# Antibody substitutions against a rhodanese domain-containing protein

A histidine, set just after a proline in a surface loop, was the most distinctive residue of this site on the target, a rhodanese domain-containing protein. Every structure and binding outcome here came from computation, and none from measurement.

Target sequence: MKTSNQLVDEAKSKIKEISIQDLKSKSSNPHIILIDIREPDEYQAGYIEHAVNMPRGVLEMRIHQHPSVLQHCDTLVALEALSQHEIYLICRSGGRSALAALSLQNMGFPHVFSIAGGMQAWQDANFPIVQ

Starting antibody Fv: VH: QVQLVQSGAEVKKPGSSVKVSCKASGGSFSDSIFHWVRQAPGQGLEYLGYIVVILNWRNYNEKFKGRVTITADKSTSTAYMELSSLRSEDTAVYYCARENYYGPGNLFNYWGQGTMVTVSS VL: DVVMTQSPLSLPVTLGQPASISCRSSQSLVSGVGIDYLYWFQQRPGQSPRRLIYKASELSSGVPDRFSGSGSGTDFTLKISRVEAEDVGVYYCMQSIQIPFTFGQGTKLEIK

Co-folded model of the target and the binder:
């Protein structure tokens, strides 16, 4: 049996993480995609501008419906277009996003990053949020 | 073939506004990012901001916050940049540049011919 | 803002000789995917800028192979192996890692 911490630690060894400072410097760049994988009530309480909410439990099933690729009717075409972007996943503390990053890598996404420390670190640093 | 044709030169009074157009042809307009850059006479290049057309996402250089507005009209395949509260130091050639939102290697590959905006009292 | 510093600012060159332009950024331009977000542009007199090099070293379509880009991180170089008369103009480096995108001061290349 593995604890959730052990599972997350294993995922972190296989995925790419970046700091909230690195995310802050990139968040206005038009070529990044930021996905907030928290539950809707967490997102509604405050989120990073331009972050799209796709809860962890439905991420893989809904990622091809990201607004940036909605013009593509074919799922594989949408996924391929989306894969051209750097995709950043943020949750509350970095656990859920590490697991989700591993899952997206297994789908074939080459440029996926988990935000270390999540929204907790972002807010502790007094970085901007919107409601 | 991708082409960007900008509106003609303008002479403006201080305190007024200017709206420069950038008509795009070729490629998918909706899949584009439009960037705006200016160049004062004899000077270097200065970035103003962008619009991601499909998402209507806009971001502006903080130096121009509150004075610049970038928009896009899908029905006419035209991007716009409006600069308000004009000053003499805003005299410059204003360029639009276009890239495809998807795929690497497209940034600033296509430029308009430039629009001279002269601000004089 | 990321500061981009070019040298030299004026570059007189004998026709047929090599030219080299340096660009230094105030912070690393390497992305999380290992790509350098550094671009080189040429602006001929009276014309719009033209992209020469993207991702520090990739040659844009239609650009002669006598142009090349090199460097990584904070230090980058544009080289012209043999300068031709049509190469006269101002050359700019630019970073695209963060907004606002910022340009070097420009290097004016002239034939002596």
């Amino acid at each position: 049996m593995k604890t959730s911490n052990q599972l997350v630690d294993e995922a972190k060894s296989k995925i790419k993480e970046i700091s909230i400072q690195d995310l802050k410097s990139k968040s206005s760049n038009p070529h990044i995609i930021l996905i907030d994988i928290r539950e809707p009530d967490e997102y509604q309480a405050g989120y990073i501008e331009h972050a799209v909410n796709m809860p962890r439990g439905v991420l893989e099933m809904r990622i091809h419906q990201h607004p940036s690729v909605l013009q593509h009717c074919d799922t594989l075409v949408a996924l391929e277009a989306l894969s051209q972007h750097e995709i950043y996943l943020i949750c509350r503390s970095g656990g859920r996003s590490a697991l989700a990053a591993l899952s997206l890598q297994n789908m074939g996404f080459p440029h996926v990053f988990s935000i270390a420390g999540g929204m907790q670190a972002w807010q502790d640093a007094n970085f901007p949020i919107v409601q | 073939q991708v082409q960007l044709v900008q509106s003609g030169a303008e002479v403006k009074k201080p305190g007024s506004s200017v709206k420069v157009s950038c008509k795009a042809s070729g490629g998918s307009f909706s899949d584009s990012i439009f960037h705006w850059v200016r160049q004062a006479p004899g000077q270097g290049l200065e970035y103003l901001g962008y619009i991601v057309v499909i998402l209507n996402w806009r971001n502006y250089n903080e130096k121009f916050k509150g004075r610049v507005t970038i928009t896009a009209d899908k029905s006419t395949s035209t991007a716009y940049m409006e600069l308000s509260s004009l000053r003499s130091e805003d005299t410059a050639v204003y360029y639009c540049a276009r890239e495809n939102y998807y795929g690497p290697g497209n940034l600033f590959n296509y430029w308009g011919q430039g629009t001279m905006v002269t601000v004089s009292s | 803002d990321v500061v981009m510093t070019q040298s030299p600012l004026s570059l007189p060159v004998t026709l047929g000789q090599p030219a080299s332009i340096s660009c230094r950024s105030s912070q690393s331009l390497v992305s999380g995917v290992g790509i350098d977000y550094l671009y080189w542009f040429q602006q001929r007199p009276g014309q719009s800028p033209r992209r020469l090099i993207y991702k520090a070293s990739e040659l844009s379509s239609g650009v002669p192979d006598r142009f090349s880009g090199s460097g990584s991180g904070t230090d980058f170089t544009l080289k012209i192996s043999r300068v031709e008369a049509e190469d006269v103009g101002v050359y700019y480096c630019m970073q695209s890692i963060q907004i606002p995108f910022t340009f070097g001061q420009g290097t004016k290349l002239e034939i002596k």

Antibody residues are marked HC (heavy chain) or LC (light chain) and numbered sequentially along each chain; unmarked residues belong to the target. In the starting model, HC Ile33, HC Tyr50 and HC Glu99 met the target loop running from Ser28 to His31, while LC CDR1 lay against Glu86, His111 and Phe113. Each mutant was compared with its parent, the best design up to that point, and replaced it only if predicted to bind better.

## HC p.Trp57Tyr/p.Tyr102Leu

These substitutions greatly reduced predicted affinity. In the parent, HC Trp57 rested on His50, while HC Tyr102 hydrogen-bonded to the Ser68 backbone and touched Gln71. The mutant could not be placed reliably on the target. Leucine lacks tyrosine's ring and hydroxyl, but the loss could not be assigned to either change alone.

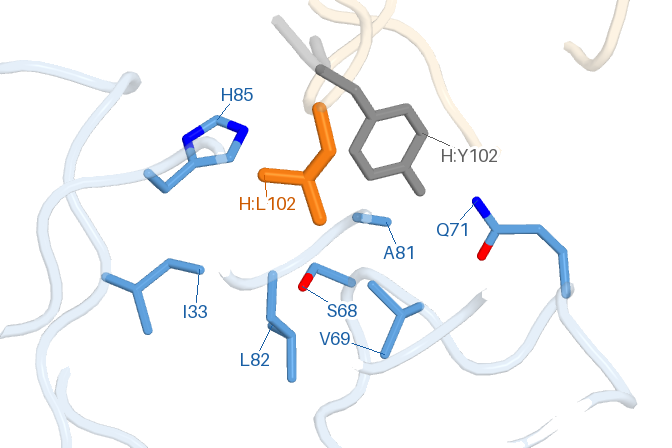
HC p.Tyr102Leu, with the old side chain gray, the new one orange and target residues including Ser68 and Gln71 blue. Only one of the repeated predictions is pictured each time, with dashes for its possible hydrogen bonds; the discussion ignores those that don't recur across predictions.

## HC p.Tyr101Phe

For predicted complex formation, this substitution made little difference. HC Phe101 kept the tyrosine's packing against Ser68 and also reached His85, and LC Ile99 gained contact with Pro30. The hydroxyl therefore seemed dispensable, although the parent kept its tyrosine.

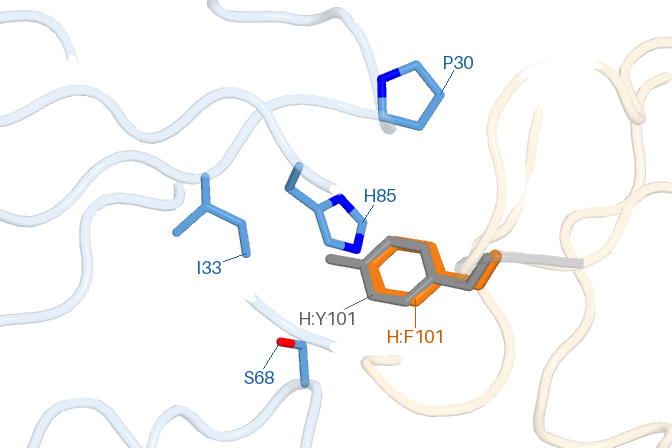
HC p.Tyr101Phe with target Pro30, Ile33, Ser68 and His85.

## HC p.Asp31His/p.Leu55His

Modelled binding by this mutant trailed that of the parent. HC Asp31 had hydrogen-bonded to Gln71, and HC Leu55 had packed against Pro67 and Ser68; neither histidine found a lasting partner. The antibody shifted, gaining contacts with Glu49 and Pro67 but losing others with Ser28 and Ser68. One or both rings may have fitted poorly.

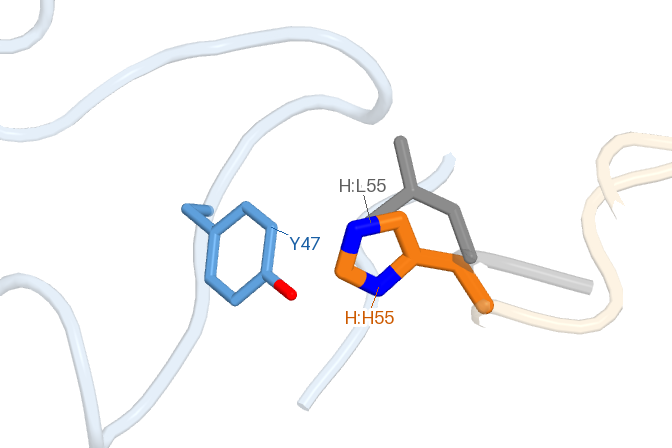
HC p.Leu55His near target Tyr47, with the parent laid onto the new pose.

## HC p.Ile33Gln

According to the model, this substitution severely impaired recognition. HC Ile33 had sat against Pro30 and His31, and with glutamine no dependable complex emerged. A branched hydrocarbon presumably suited those two rings better than a flexible amide needing hydrogen-bond partners.

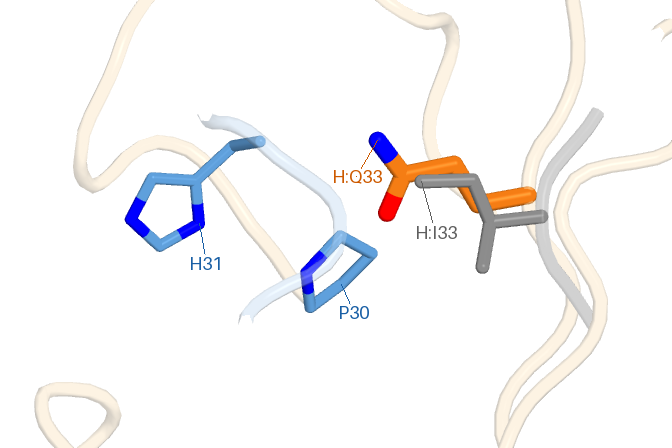
HC p.Ile33Gln beside target Pro30 and His31.

## LC p.Ser96Gln

Giving the binder this substitution left expected binding about the same. Both serine and glutamine hydrogen-bonded to Asn29 through their own backbone, which probably explained why the side chain mattered little. Serine was retained.

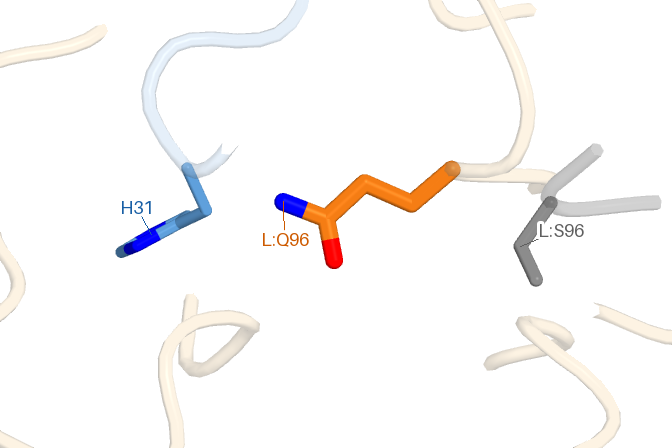
LC p.Ser96Gln near target His31.

## HC p.Leu55Asn/p.Trp57Asn

This pair sharply lowered computed affinity. HC Leu55 had covered Pro67 and Ser68, and HC Trp57 had covered His50, but the mutant's placement was uncertain. Two short amides probably offered too little packing surface, though their separate effects were unresolved.

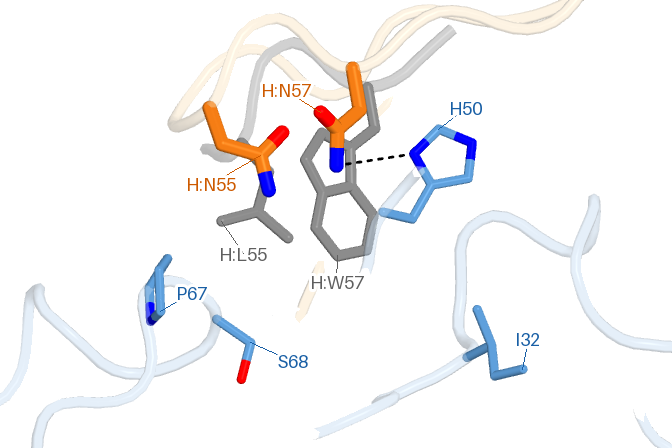
HC p.Leu55Asn/p.Trp57Asn with target Ile32, His50, Pro67 and Ser68.

## LC p.Gly32Asn

The predicted consequence for complex formation was a gain. LC Gly32 had only grazed Lys26 and Phe113, whereas asparagine hydrogen-bonded to Asp22 and Tyr88 and packed against Phe113. An amide can both donate and accept hydrogen bonds, and here it apparently reached polar groups that glycine could not. This mutant became the parent.

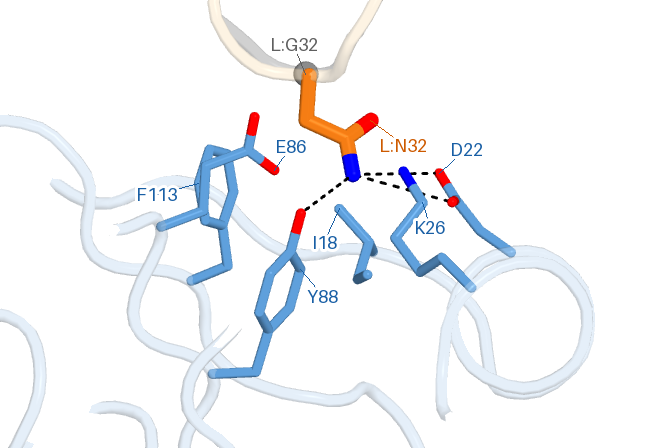
LC p.Gly32Asn among target residues including Asp22, Tyr88 and Phe113.

## HC p.Glu99Asp/LC p.Phe101Gly

This mutant's predicted binding fell far behind the parent's. HC Glu99 had hydrogen-bonded to and packed against His31, while LC Phe101 lightly brushed Asn29 and Pro30. No convincing arrangement was found for the mutant. Shortening the acid may have weakened its hold, and removing the ring may have left a cavity.

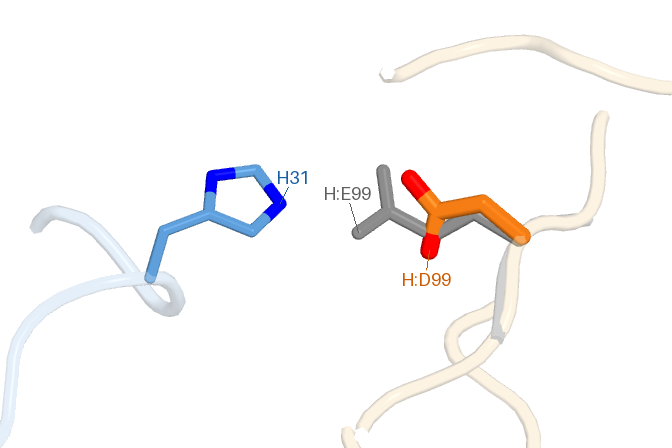
HC p.Glu99Asp beside target His31, with the mutant laid onto the parent's pose.

## HC p.Glu99Arg/LC p.Phe101Trp

In the model, these substitutions badly impaired recognition. The glutamate that bonded to His31 became a longer, positive residue, and the ring near Asn29 and Pro30 grew. Charge reversal or crowding could have been responsible, but no trustworthy structure was available to distinguish them.

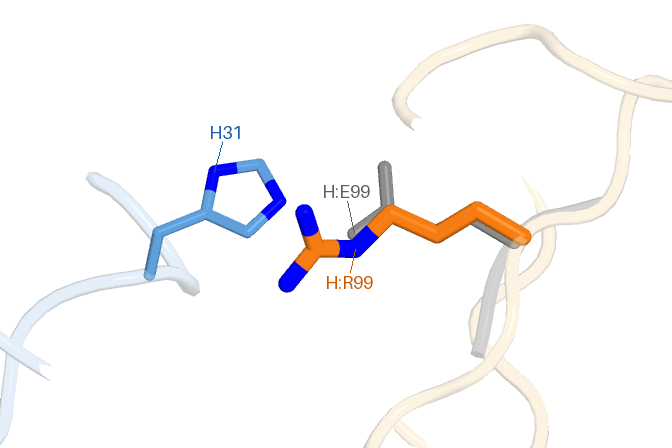
HC p.Glu99Arg beside target His31, with the mutant superimposed on the parent's pose.

## HC p.Glu99Asp

When the binder took on this substitution alone, the result was a loss of predicted binding. Aspartate still hydrogen-bonded to His31 but no longer packed against it, and HC Tyr102 lost its packing against Gln71. New contacts from HC Trp57 and HC Tyr101 did not compensate. Glutamate's extra methylene thus appeared useful. The decline was milder than with LC p.Phe101Gly included, suggesting that the phenylalanine also mattered.

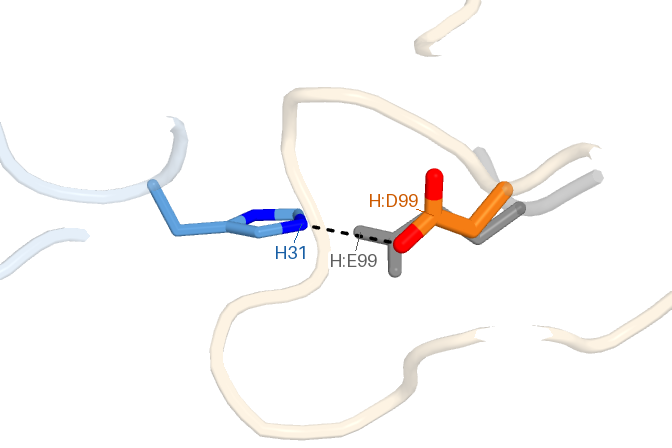
HC p.Glu99Asp with target His31.

## HC p.Arg58Ser

This substitution was roughly neutral for predicted affinity. Arginine and serine each scarcely reached His50, consistent with a peripheral position. Added packing by HC Tyr50 on Ser28 and HC Ile54 on Gln71 brought no evident benefit, and the parent stood.

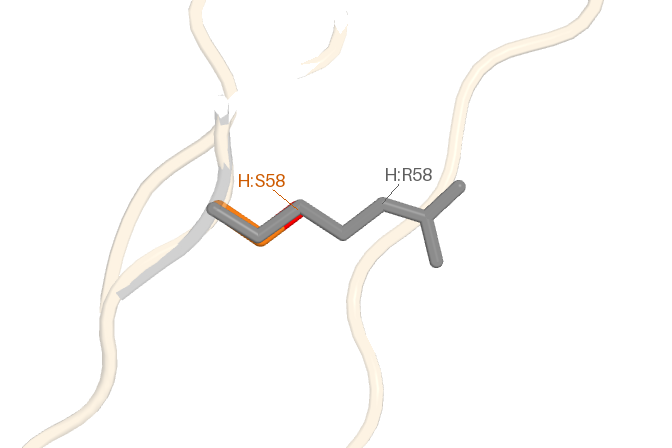
HC p.Arg58Ser, with no target residue close enough to be drawn.

## HC p.Tyr50Ile/p.Trp57His

For modelled complex formation, this pair meant a large loss. HC Tyr50 had bonded to the Ser28 backbone and leaned on Pro30, while HC Trp57 met His50. The mutant had no well-defined pose. Isoleucine cannot supply a side-chain hydrogen bond, and histidine offers less surface than tryptophan; either could have contributed.

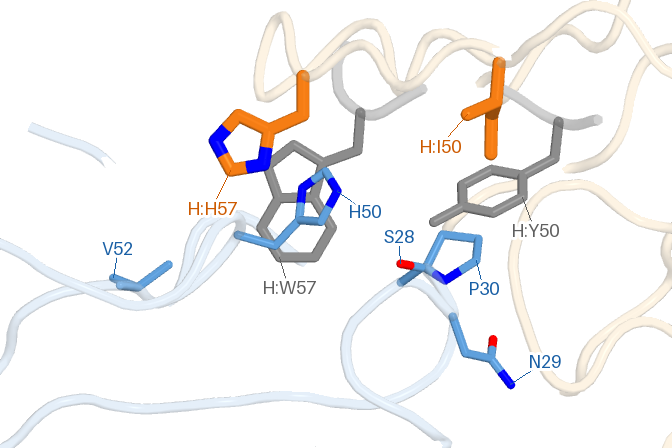
HC p.Tyr50Ile/p.Trp57His with target Ser28, Asn29, Pro30, His50 and Val52.

## HC p.Trp57Arg

Predicted binding by this mutant surpassed that of the parent. Arginine preserved tryptophan's packing against His50 and added hydrogen bonds to the backbone of Ser27, Asn29 and Ile32. LC Phe101 also settled against Pro30. A long side chain ending in several hydrogen-bond donors plausibly suited the loop's carbonyls. HC Arg57 joined LC Asn32 in the parent.

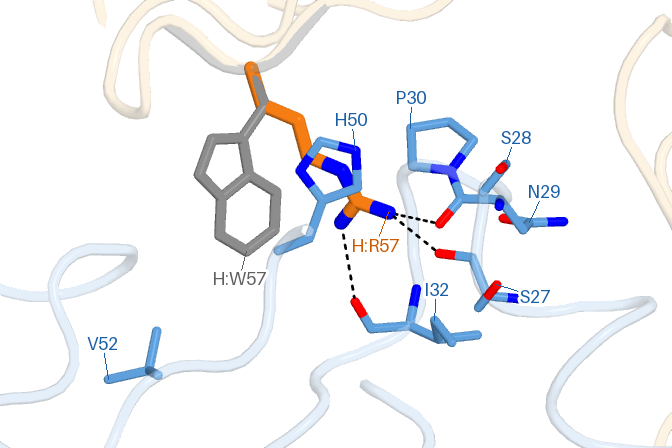
HC p.Trp57Arg with target residues including Ser27, Asn29, Ile32 and His50.

## HC p.Gly103Arg/LC p.Val33Ser

Per the model, these substitutions enhanced recognition. LC Val33 had packed against Glu86, His111 and Phe113. Serine gave up Phe113 but hydrogen-bonded to Glu86 through both backbone and side chain. HC Arg103 just skimmed His31, where glycine had made no stable contact.

Elsewhere, HC Tyr101 engaged His31, HC Tyr102 left Val69, and HC Arg57 exchanged its bonds to Ser27 and Asn29 for one to the Pro30 backbone. Pairing a hydroxyl with a carboxylate offered a plausible explanation, but neither substitution was tested alone. Both were carried forward.

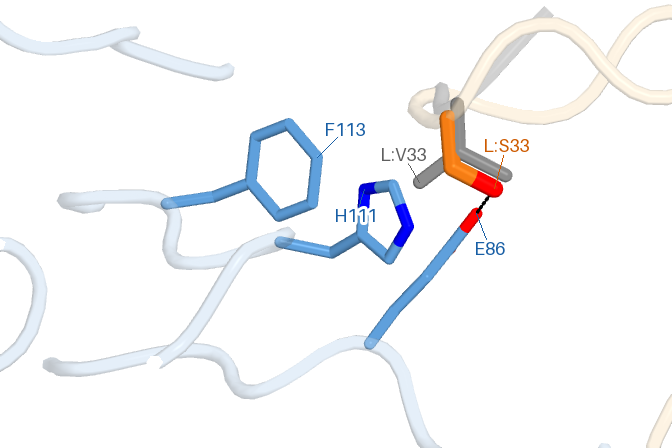
LC p.Val33Ser with target Glu86, His111 and Phe113.

## HC p.Arg57Ala/LC p.Gln98Leu

Introducing this pair cost the binder some of its expected binding. Alanine lost the arginine's bonds to the Pro30 and Ile32 backbone and its packing against His50, and HC Tyr101 stopped packing against His31. LC Leu98 lay against Ser25 and Lys26, whereas glutamine had only brushed Ser25. That extra contact apparently could not offset the missing arginine.

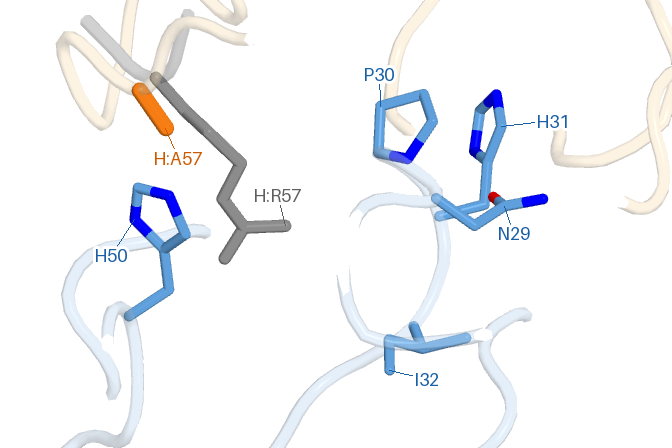
HC p.Arg57Ala with target Asn29 through Ile32 and His50.

## HC p.Arg57Trp/LC p.Ser33Val

These substitutions, both restoring starting residues, reduced predicted affinity. Tryptophan kept contact with His50 but lost the bonds to the loop backbone. Valine regained Phe113, yet Glu86 lost its hydrogen bonds from that position and from LC Ser31 and LC Asn32. Packing alone seemed less effective than packing combined with polar contacts.

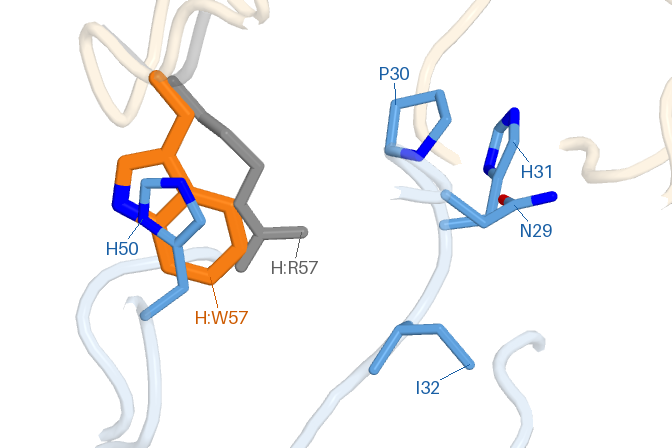
HC p.Arg57Trp with target Asn29 through Ile32 and His50.

## HC p.Tyr50Lys

The computed effect on complex formation was a large loss. HC Tyr50 had bonded to the Ser28 backbone and lain against Asn29 and Pro30; with lysine, the model settled on no reliable complex. Lysine can also donate hydrogen bonds, so the missing ring or the added charge was the likelier problem.

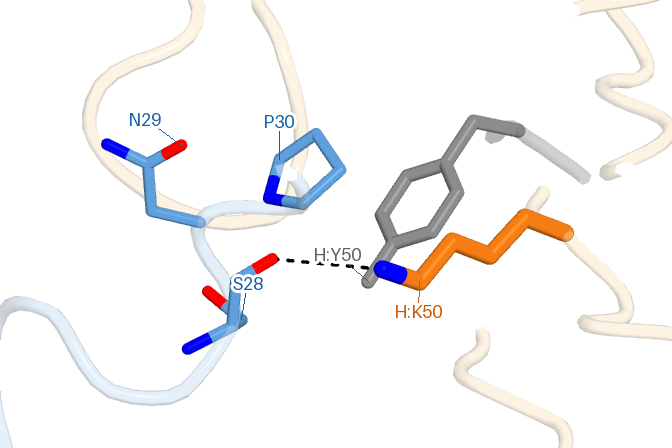
HC p.Tyr50Lys with target Ser28, Asn29 and Pro30.

## HC p.Trp57Arg/p.Gly103Arg with LC p.Gly32Asn/p.Val33Ser

The best design of the series carried these four substitutions. It was predicted to bind far better than the start, and its interface was modelled with confidence.

Final sequence: VH: QVQLVQSGAEVKKPGSSVKVSCKASGGSFSDSIFHWVRQAPGQGLEYLGYIVVILNRRNYNEKFKGRVTITADKSTSTAYMELSSLRSEDTAVYYCARENYYRPGNLFNYWGQGTMVTVSS VL: DVVMTQSPLSLPVTLGQPASISCRSSQSLVSNSGIDYLYWFQQRPGQSPRRLIYKASELSSGVPDRFSGSGSGTDFTLKISRVEAEDVGVYYCMQSIQIPFTFGQGTKLEIK

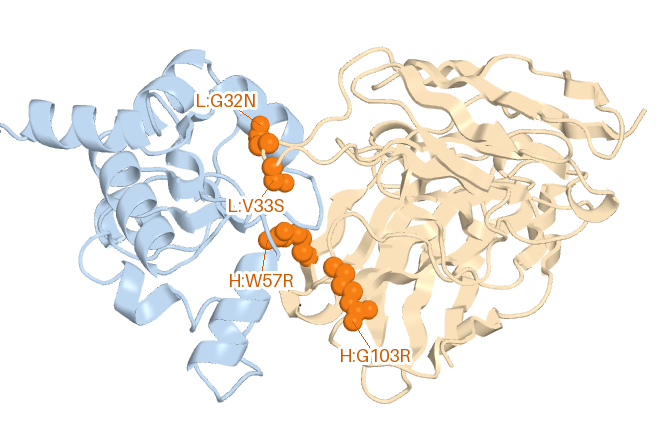
The whole final complex, with the target pale blue, the binder pale orange and side chains differing from the start as orange spheres.

## What the predictions favored

Around target Pro30 and His31, the predictions favored a hydrophobic HC Ile33, an aromatic HC Tyr50 able to bond to the loop backbone, and the full reach of HC Glu99, with LC Phe101 alongside. HC Arg57 outperformed tryptophan, apparently by adding bonds to the backbone while still covering His50.

Near target Asp22, Glu86 and Tyr88, small polar residues were preferred: LC Asn32 and, less certainly, LC Ser33, which arrived together with HC Arg103. HC Asp31, HC Leu55 and HC Tyr102 held the Pro67 to Gln71 loop and seemed worth keeping, although each was changed only in a pair.

The changes to avoid, by these predictions, were glutamine at HC 33, lysine at HC 50, a shorter acid at HC 99, and paired substitutions that stripped away large packing side chains. HC 58, LC 96 and the hydroxyl of HC Tyr101 tolerated the changes tried, without predicted benefit.